Reading a nanobody interface with a Vibrio DUF4276 family protein

The target, a Vibrio DUF4276 family protein or possibly one domain of it: MIYILVEGSDDKRFVESVLKPILSKHYSNIKVWEYAKKKDLMIENFLKSITSMGADCLFLADADNNCAEKVKASYLSKFKYLKSDRLYVVLREIEAWYLSGIDENNTHIKLTKKIPDDTSNITKEMFASYFMRLTCTEAKIESLTDFNFALAAKRNSSFNNLISQY

The starting nanobody: QVQLVESGGGLVQAGGSLRLSCAASGFTISDNNMRWYRQAPGKEREWVAAIFKNEGLQYYADSVKGRFTISRDNAKNTVYLQMNSLKPEDTAVYYCNVKIKRADGKWDEYWGQGTQVTVSA

The site includes the target's helical residues Arg13, Glu16, Ser17, Lys20, Pro21, Thr137, Glu138, Ile141, Glu142 and Leu144, and its loop residues Asn106, Thr107, His108, Arg133, Thr145 and Asp146. Numbering runs sequentially along each chain, without an antibody scheme. Every structure and binding outcome here is a computer prediction, not a measurement. Each step mutates the template, the best binder so far, and is compared with it.

1. Problem: True or false: with p.Arg35Ser + p.Glu55Trp + p.Tyr59Trp + p.Trp107Val, spanning all three CDRs, the binder is predicted to bind less well than the template. Solution: True, far less well. In the template, Arg35 forms a salt bridge with the target's Glu142, Glu55 grazes Lys20, Tyr59 lies against Arg13 and Ile141, and Trp107 covers the loops around His108 and Asp146. The variant has no reliable modelled placement, and no single mutation can be blamed.

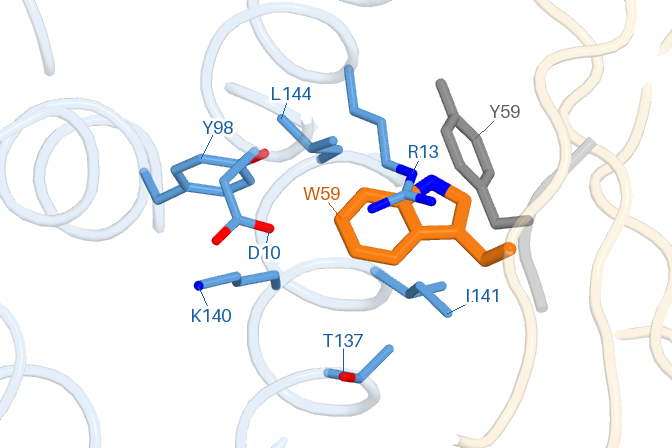
The binder's p.Tyr59Trp near target Arg13, Thr137 and Ile141, with the old side chain gray, the new one orange and target residues blue. The close-ups each come from a single predicted structure, whose polar contacts are dashed; the discussion ignores those that don't recur across predictions.

2. Problem: Should p.Arg35Lys + p.Phe52Val + p.Leu57Ile + p.Tyr59Phe, in CDR1 and CDR2, be considered a gain-of-binding variant? Solution: No, it loses predicted binding. Lys35 keeps the bridge to the target's Glu142, and Ile57 and Phe59 reach additional residues. However, Val52 only brushes Ile141, where phenylalanine covered Ile141 and Leu144, and the binder's Tyr37 loses its hydrogen bond to Glu138. These losses may outweigh the gains.

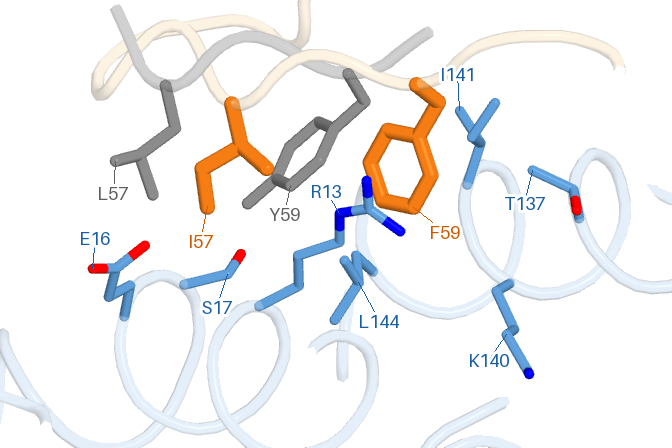
The binder's p.Tyr59Phe + p.Leu57Ile near target Arg13, Glu16, Ser17 and Ile141.

3. Problem: Would you expect p.Asn33Thr, in CDR1, to bind less or more avidly than the template? Solution: More avidly, by prediction, and it becomes the template. Asparagine's hydrogen bond to the target's Thr145 gives way to light contact with Ile141 and Thr145. The binder's Lys53 now hydrogen-bonds to the Thr145 backbone and Phe52 reaches Ser17, though Trp107 leaves Thr145. The benefit may come from these neighbours resettling.

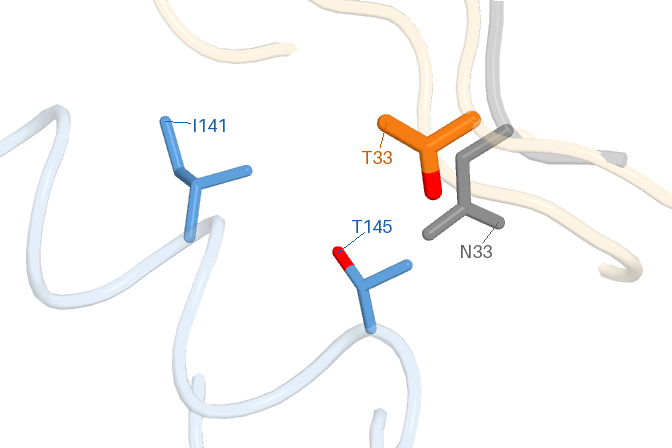
The binder's p.Asn33Thr beside target Ile141 and Thr145.

4. Problem: If you tried p.Arg35Thr + p.Lys53His + p.Glu55Ala + p.Lys101Tyr, across the three CDRs, what outcome would you anticipate? Solution: A steep decline in predicted binding, with no dependable docked structure. Arg35 and Lys101 had paired with the target's Glu142 and Asp146, Lys53 had bonded to Thr145, and Glu55 had skimmed Glu16 and Lys20. Removing three positive side chains facing an acidic patch is a plausible cause.

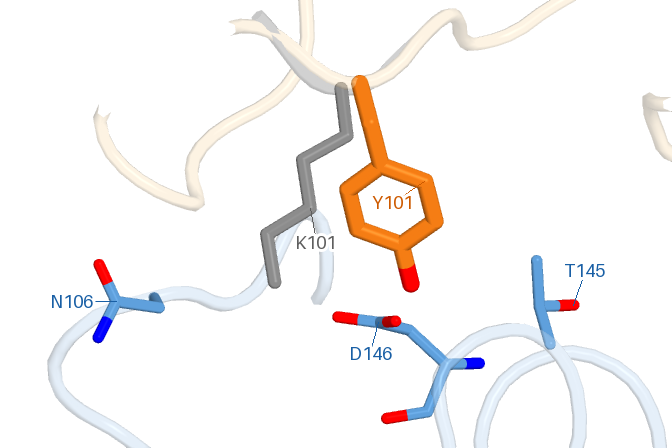
The binder's p.Lys101Tyr, laid onto the template's pose, near target Asn106, Thr145 and Asp146.

5. Problem: What happens to binding if we go with p.Tyr59His, in CDR2? Solution: It is predicted to improve, and the mutation joins the template. Both rings rest against the target's Arg13 and Ile141, but tyrosine hydrogen-bonds to Ser17, whereas histidine bonds to Arg13 itself. A neutral histidine can accept a hydrogen bond from arginine, which may explain why this smaller ring suits the spot.

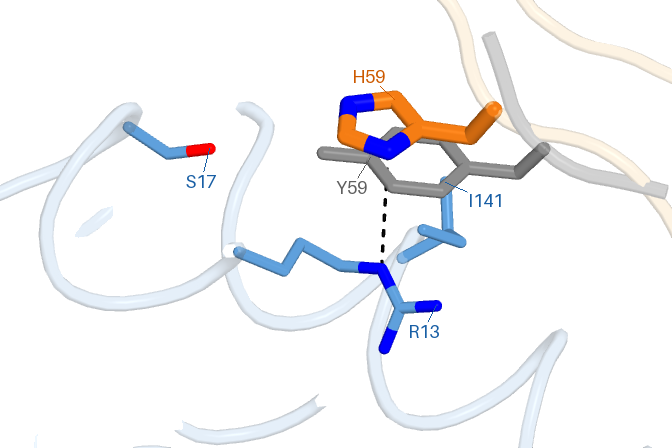
The binder's p.Tyr59His among target Arg13, Ser17 and Ile141.

6. Problem: Is binding preserved with p.Asn54Phe, in CDR2? Solution: No, predicted binding is reduced. Neither side chain holds a steady contact with the target, and the binder's Lys53 even gains a salt bridge to Asp146. The contacts do not explain the decline.

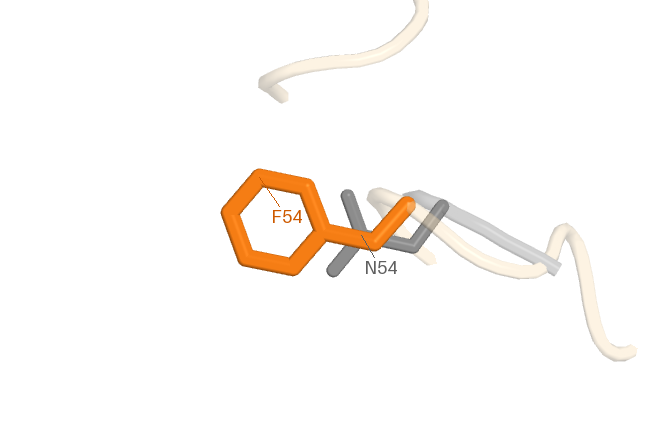
The binder's p.Asn54Phe, with no target residue close enough to draw.

7. Problem: True or false: with p.Lys101Leu, in CDR3, the binder no longer binds as well as the template. Solution: False; it is predicted to bind about as well, and the template stays. Leucine gives up the salt bridge to the target's Asp146 and just brushes Asn106, while the binder's His59 and Trp107 lose their hydrogen bonds. Lys53 now pairs with Asp146, perhaps compensating.

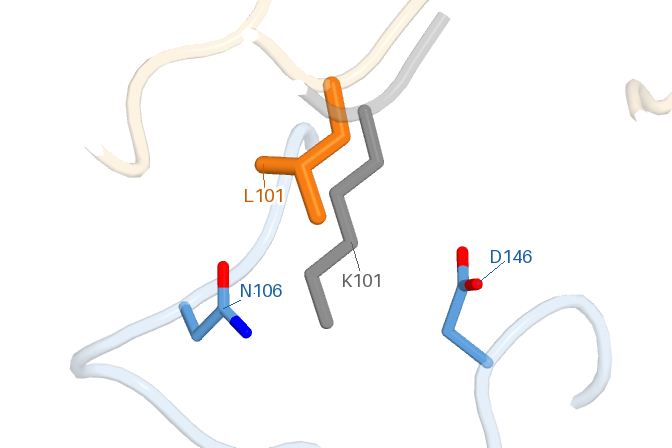
The binder's p.Lys101Leu near target Asn106 and Asp146.

8. Problem: Should p.Arg35Thr + p.Phe52Ile + p.Lys53Gln + p.Leu57Tyr, in CDR1 and CDR2, count as a gain-of-binding variant? Solution: No, it loses a great deal of predicted binding. Thr35 has no lasting contact to replace the bridge to the target's Glu142. Ile52 merely grazes Ser17 and Ile141, where phenylalanine packed on both and on Leu144 and Thr145. Gln53 hardly meets Thr145, and Tyr57 keeps Glu16 but loses Ser17. Charge pairing and packing weaken together, so their shares are unclear.

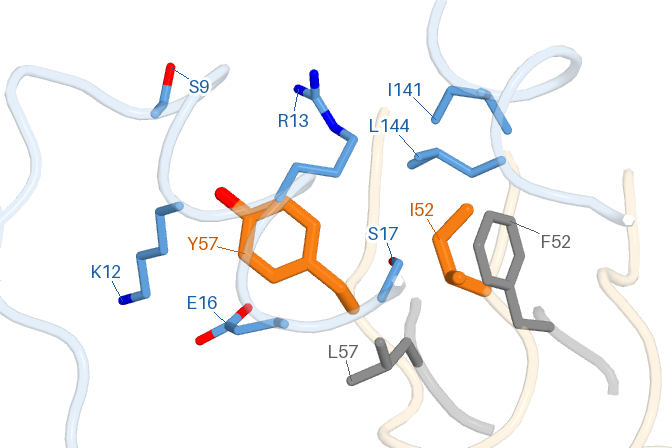
The binder's p.Phe52Ile + p.Leu57Tyr near target Glu16, Ser17, Ile141 and Leu144.

9. Problem: Can you tell whether p.Asp31Ser + p.Thr33Asn + p.His59Tyr + p.Asp104Ser, spread over the CDRs, binds less or more avidly than the template? Solution: Less avidly, in the model. Asn33 regains its hydrogen bond to the target's Thr145, and Tyr59 trades the Arg13 bond for one to Ser17. Positions 31 and 104 have little or no contact before or after. Undoing the two earlier gains is the likeliest explanation.

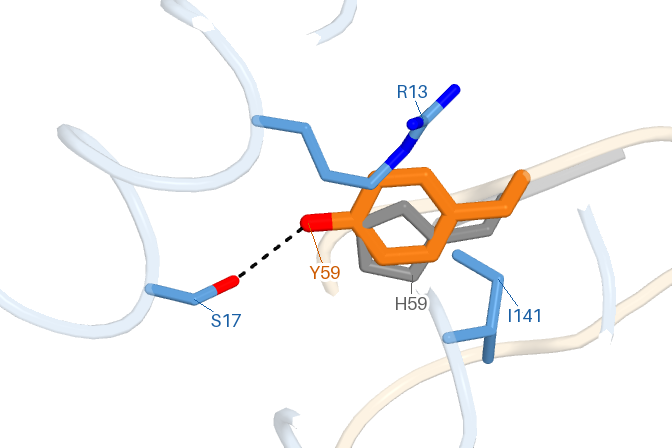
The binder's p.His59Tyr among target Arg13, Ser17 and Ile141.

10. Problem: If you tried p.Trp107Thr, in CDR3, what would you anticipate? Solution: A decline in predicted binding. Tryptophan hydrogen-bonds to the backbone of the target's Asn106 and lies across Thr107, His108 and Asp146. Threonine retains only His108, although the binder's Lys53 picks up Asp146. Spanning these two target loops seems to need a large side chain.

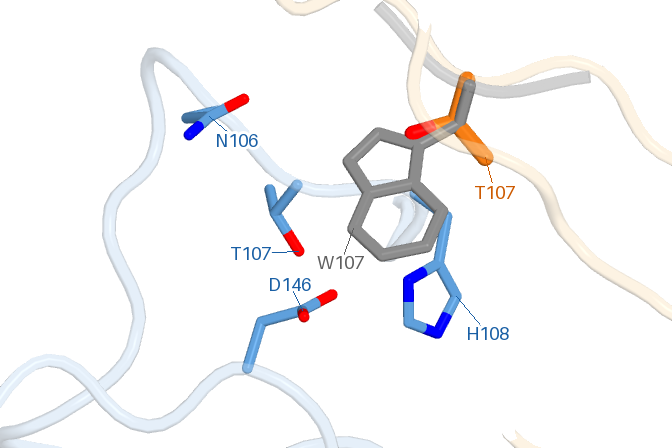
The binder's p.Trp107Thr near target Asn106, Thr107, His108 and Asp146.

11. Problem: What happens to binding with p.Ile29Val + p.Asp31Ser + p.Thr33Asp + p.Asn54Phe, in CDR1 and CDR2? Solution: The prediction improves, and all four enter the template. Asp33 hydrogen-bonds to the target's Thr145, and Phe54 settles against Lys20 and Pro21, whose hydrocarbon portions suit a ring. Positions 29 and 31 stay out of steady contact. The binder's Arg35 adds a hydrogen bond to Thr145, Trp107 replaces Phe52 against that residue, and Glu55 forms a salt bridge with Lys20. Phe54 alone was unfavorable in step 6, so its setting appears to matter, and the credit belongs to the combination.

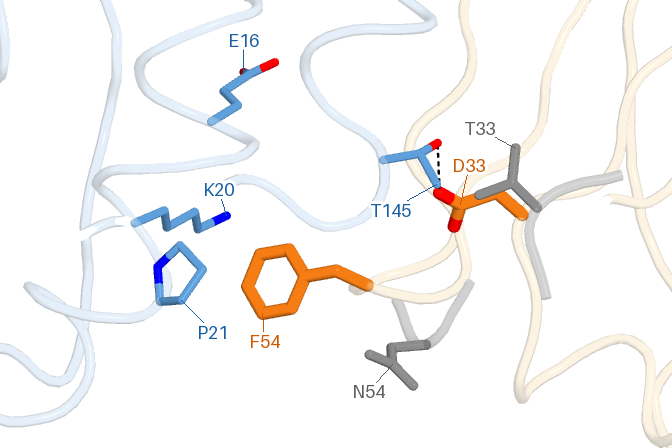
The binder's p.Asn54Phe + p.Thr33Asp with target Glu16, Lys20, Pro21 and Thr145.

12. Problem: Is binding preserved with p.Arg35Tyr + p.His59Tyr + p.Lys101His + p.Trp107His, across the three CDRs? Solution: No, predicted binding is greatly reduced, and no trustworthy complex emerges. The replaced residues had supplied salt bridges to the target's Glu142 and Asp146, hydrogen bonds to Arg13, Asn106 and Thr145, and broad loop packing. Disturbing so many anchors at once is probably too much.

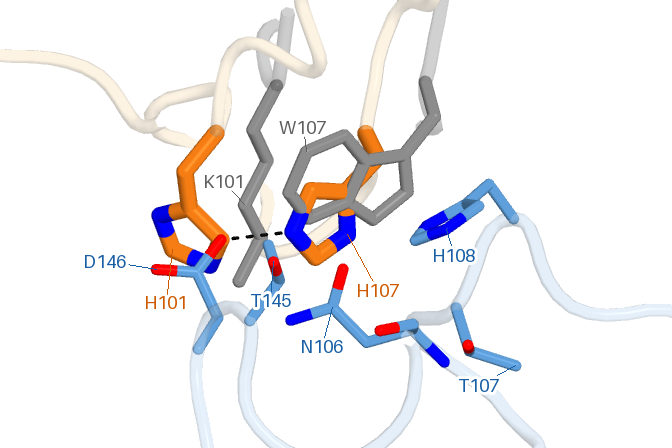
The binder's p.Trp107His + p.Lys101His near target Asn106, His108, Thr145 and Asp146.

13. Problem: True or false: with p.Lys99Glu, in CDR3, the binder is expected to bind less well than the template. Solution: True, much less well, and the model cannot place it with confidence. Lysine had leaned on the target's His108 and formed a salt bridge with Glu142. Glutamate would put a negative charge beside that acid, probably turning attraction into repulsion.

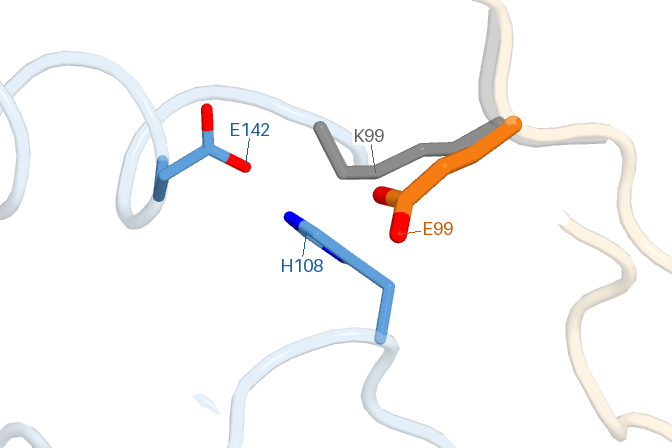
The binder's p.Lys99Glu, laid onto the template's pose, near target His108 and Glu142.

14. Problem: Should p.Arg35Lys, in CDR1, be considered a gain-of-binding variant? Solution: No, predicted binding falls sharply. Lysine keeps the salt bridge to the target's Glu142 but lacks the hydrogen bond to Thr145. Positive charge alone is not enough here; arginine's longer reach and branched tip probably let it engage both partners.

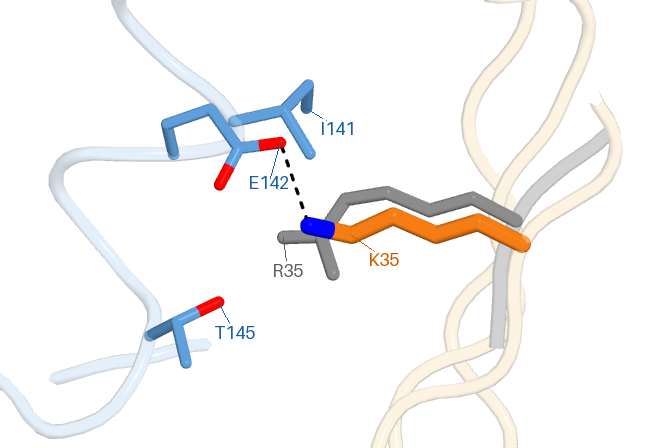
The binder's p.Arg35Lys beside target Ile141, Glu142 and Thr145.

15. Problem: Would you say that p.Asp104Ser, in CDR3, binds less or more avidly than the template? Solution: About equally avidly, by prediction, so the template stays. Both side chains only skim the target's Asn106, which suggests that the charge at this peripheral position matters little.

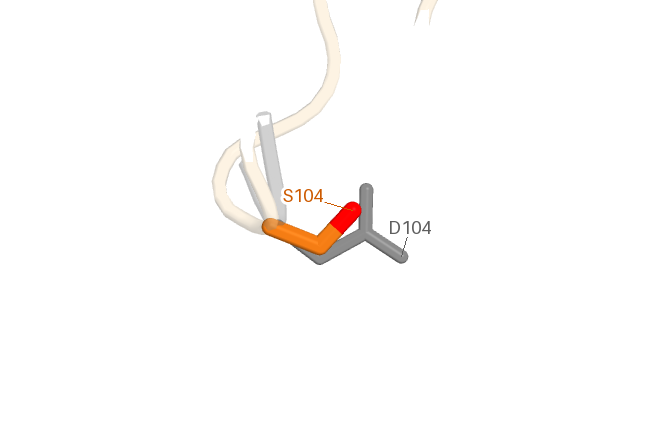
The binder's p.Asp104Ser, with no target residue near enough to be shown.

16. Problem: If you tried p.Gly105Asp, in CDR3, what would you anticipate? Solution: Essentially no change in predicted binding, and the mutation is not kept. Aspartate rests against the target's Asn106, which glycine scarcely reached, but this extra contact at the rim appears to add little.

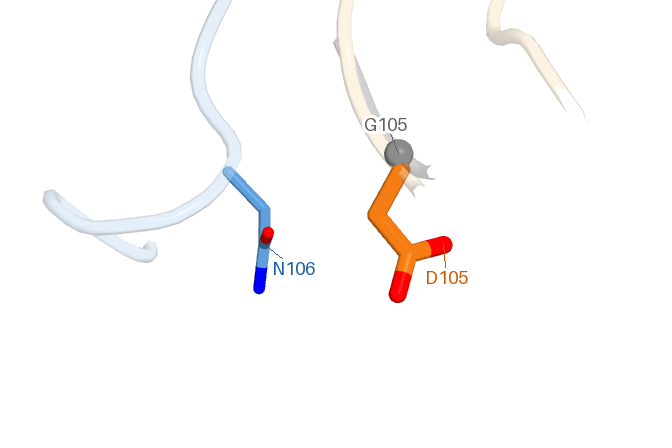
The binder's p.Gly105Asp beside target Asn106.

The best design overall is the template from step 11: QVQLVESGGGLVQAGGSLRLSCAASGFTVSSNDMRWYRQAPGKEREWVAAIFKFEGLQHYADSVKGRFTISRDNAKNTVYLQMNSLKPEDTAVYYCNVKIKRADGKWDEYWGQGTQVTVSA

It differs from the start by p.Ile29Val + p.Asp31Ser + p.Asn33Asp + p.Asn54Phe + p.Tyr59His. Its modelled interface is confident, and its predicted binding is far better than the starting nanobody's.

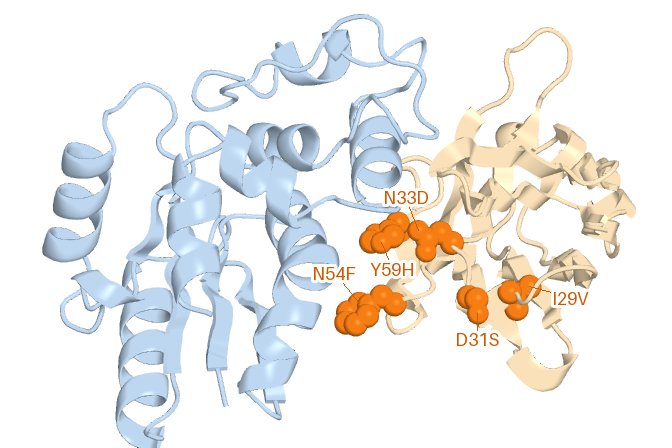
The whole final complex, with the target pale blue, the binder pale orange and side chains that differ from the start as orange spheres.

What does this target want from a binder? The predictions favor positive charge facing its Glu142, supplied by the binder's Arg35 and Lys99. Position 35 seems to need arginine specifically, since every variant replacing it fares worse. The target's Asp146 also takes a lysine partner, though Lys53 may be able to stand in for Lys101.

Around these charges, the predictions favor a large tryptophan at binder position 107 across the target's loops, and histidine at 59 against Arg13 and Ile141. Phe52 covers Ile141 and Leu144, and Leu57 lies on Glu16 and Ser17, though neither is tested alone. Asp33 at Thr145 and Phe54 at Lys20 and Pro21 are favored as part of a combination, in which Glu55 also pairs with Lys20. In the framework, Trp47 packs on Thr137, Glu138 and Ile141, and Tyr37 bonds to Glu138, while Lys65 sits near the like-charged Arg13; none of these three is varied.

The predictions argue against an acid at binder position 99, a substitute for Arg35, a small residue at 107 and, less certainly, a smaller one at 52. The mutations tried at rim positions 104 and 105 make little predicted difference.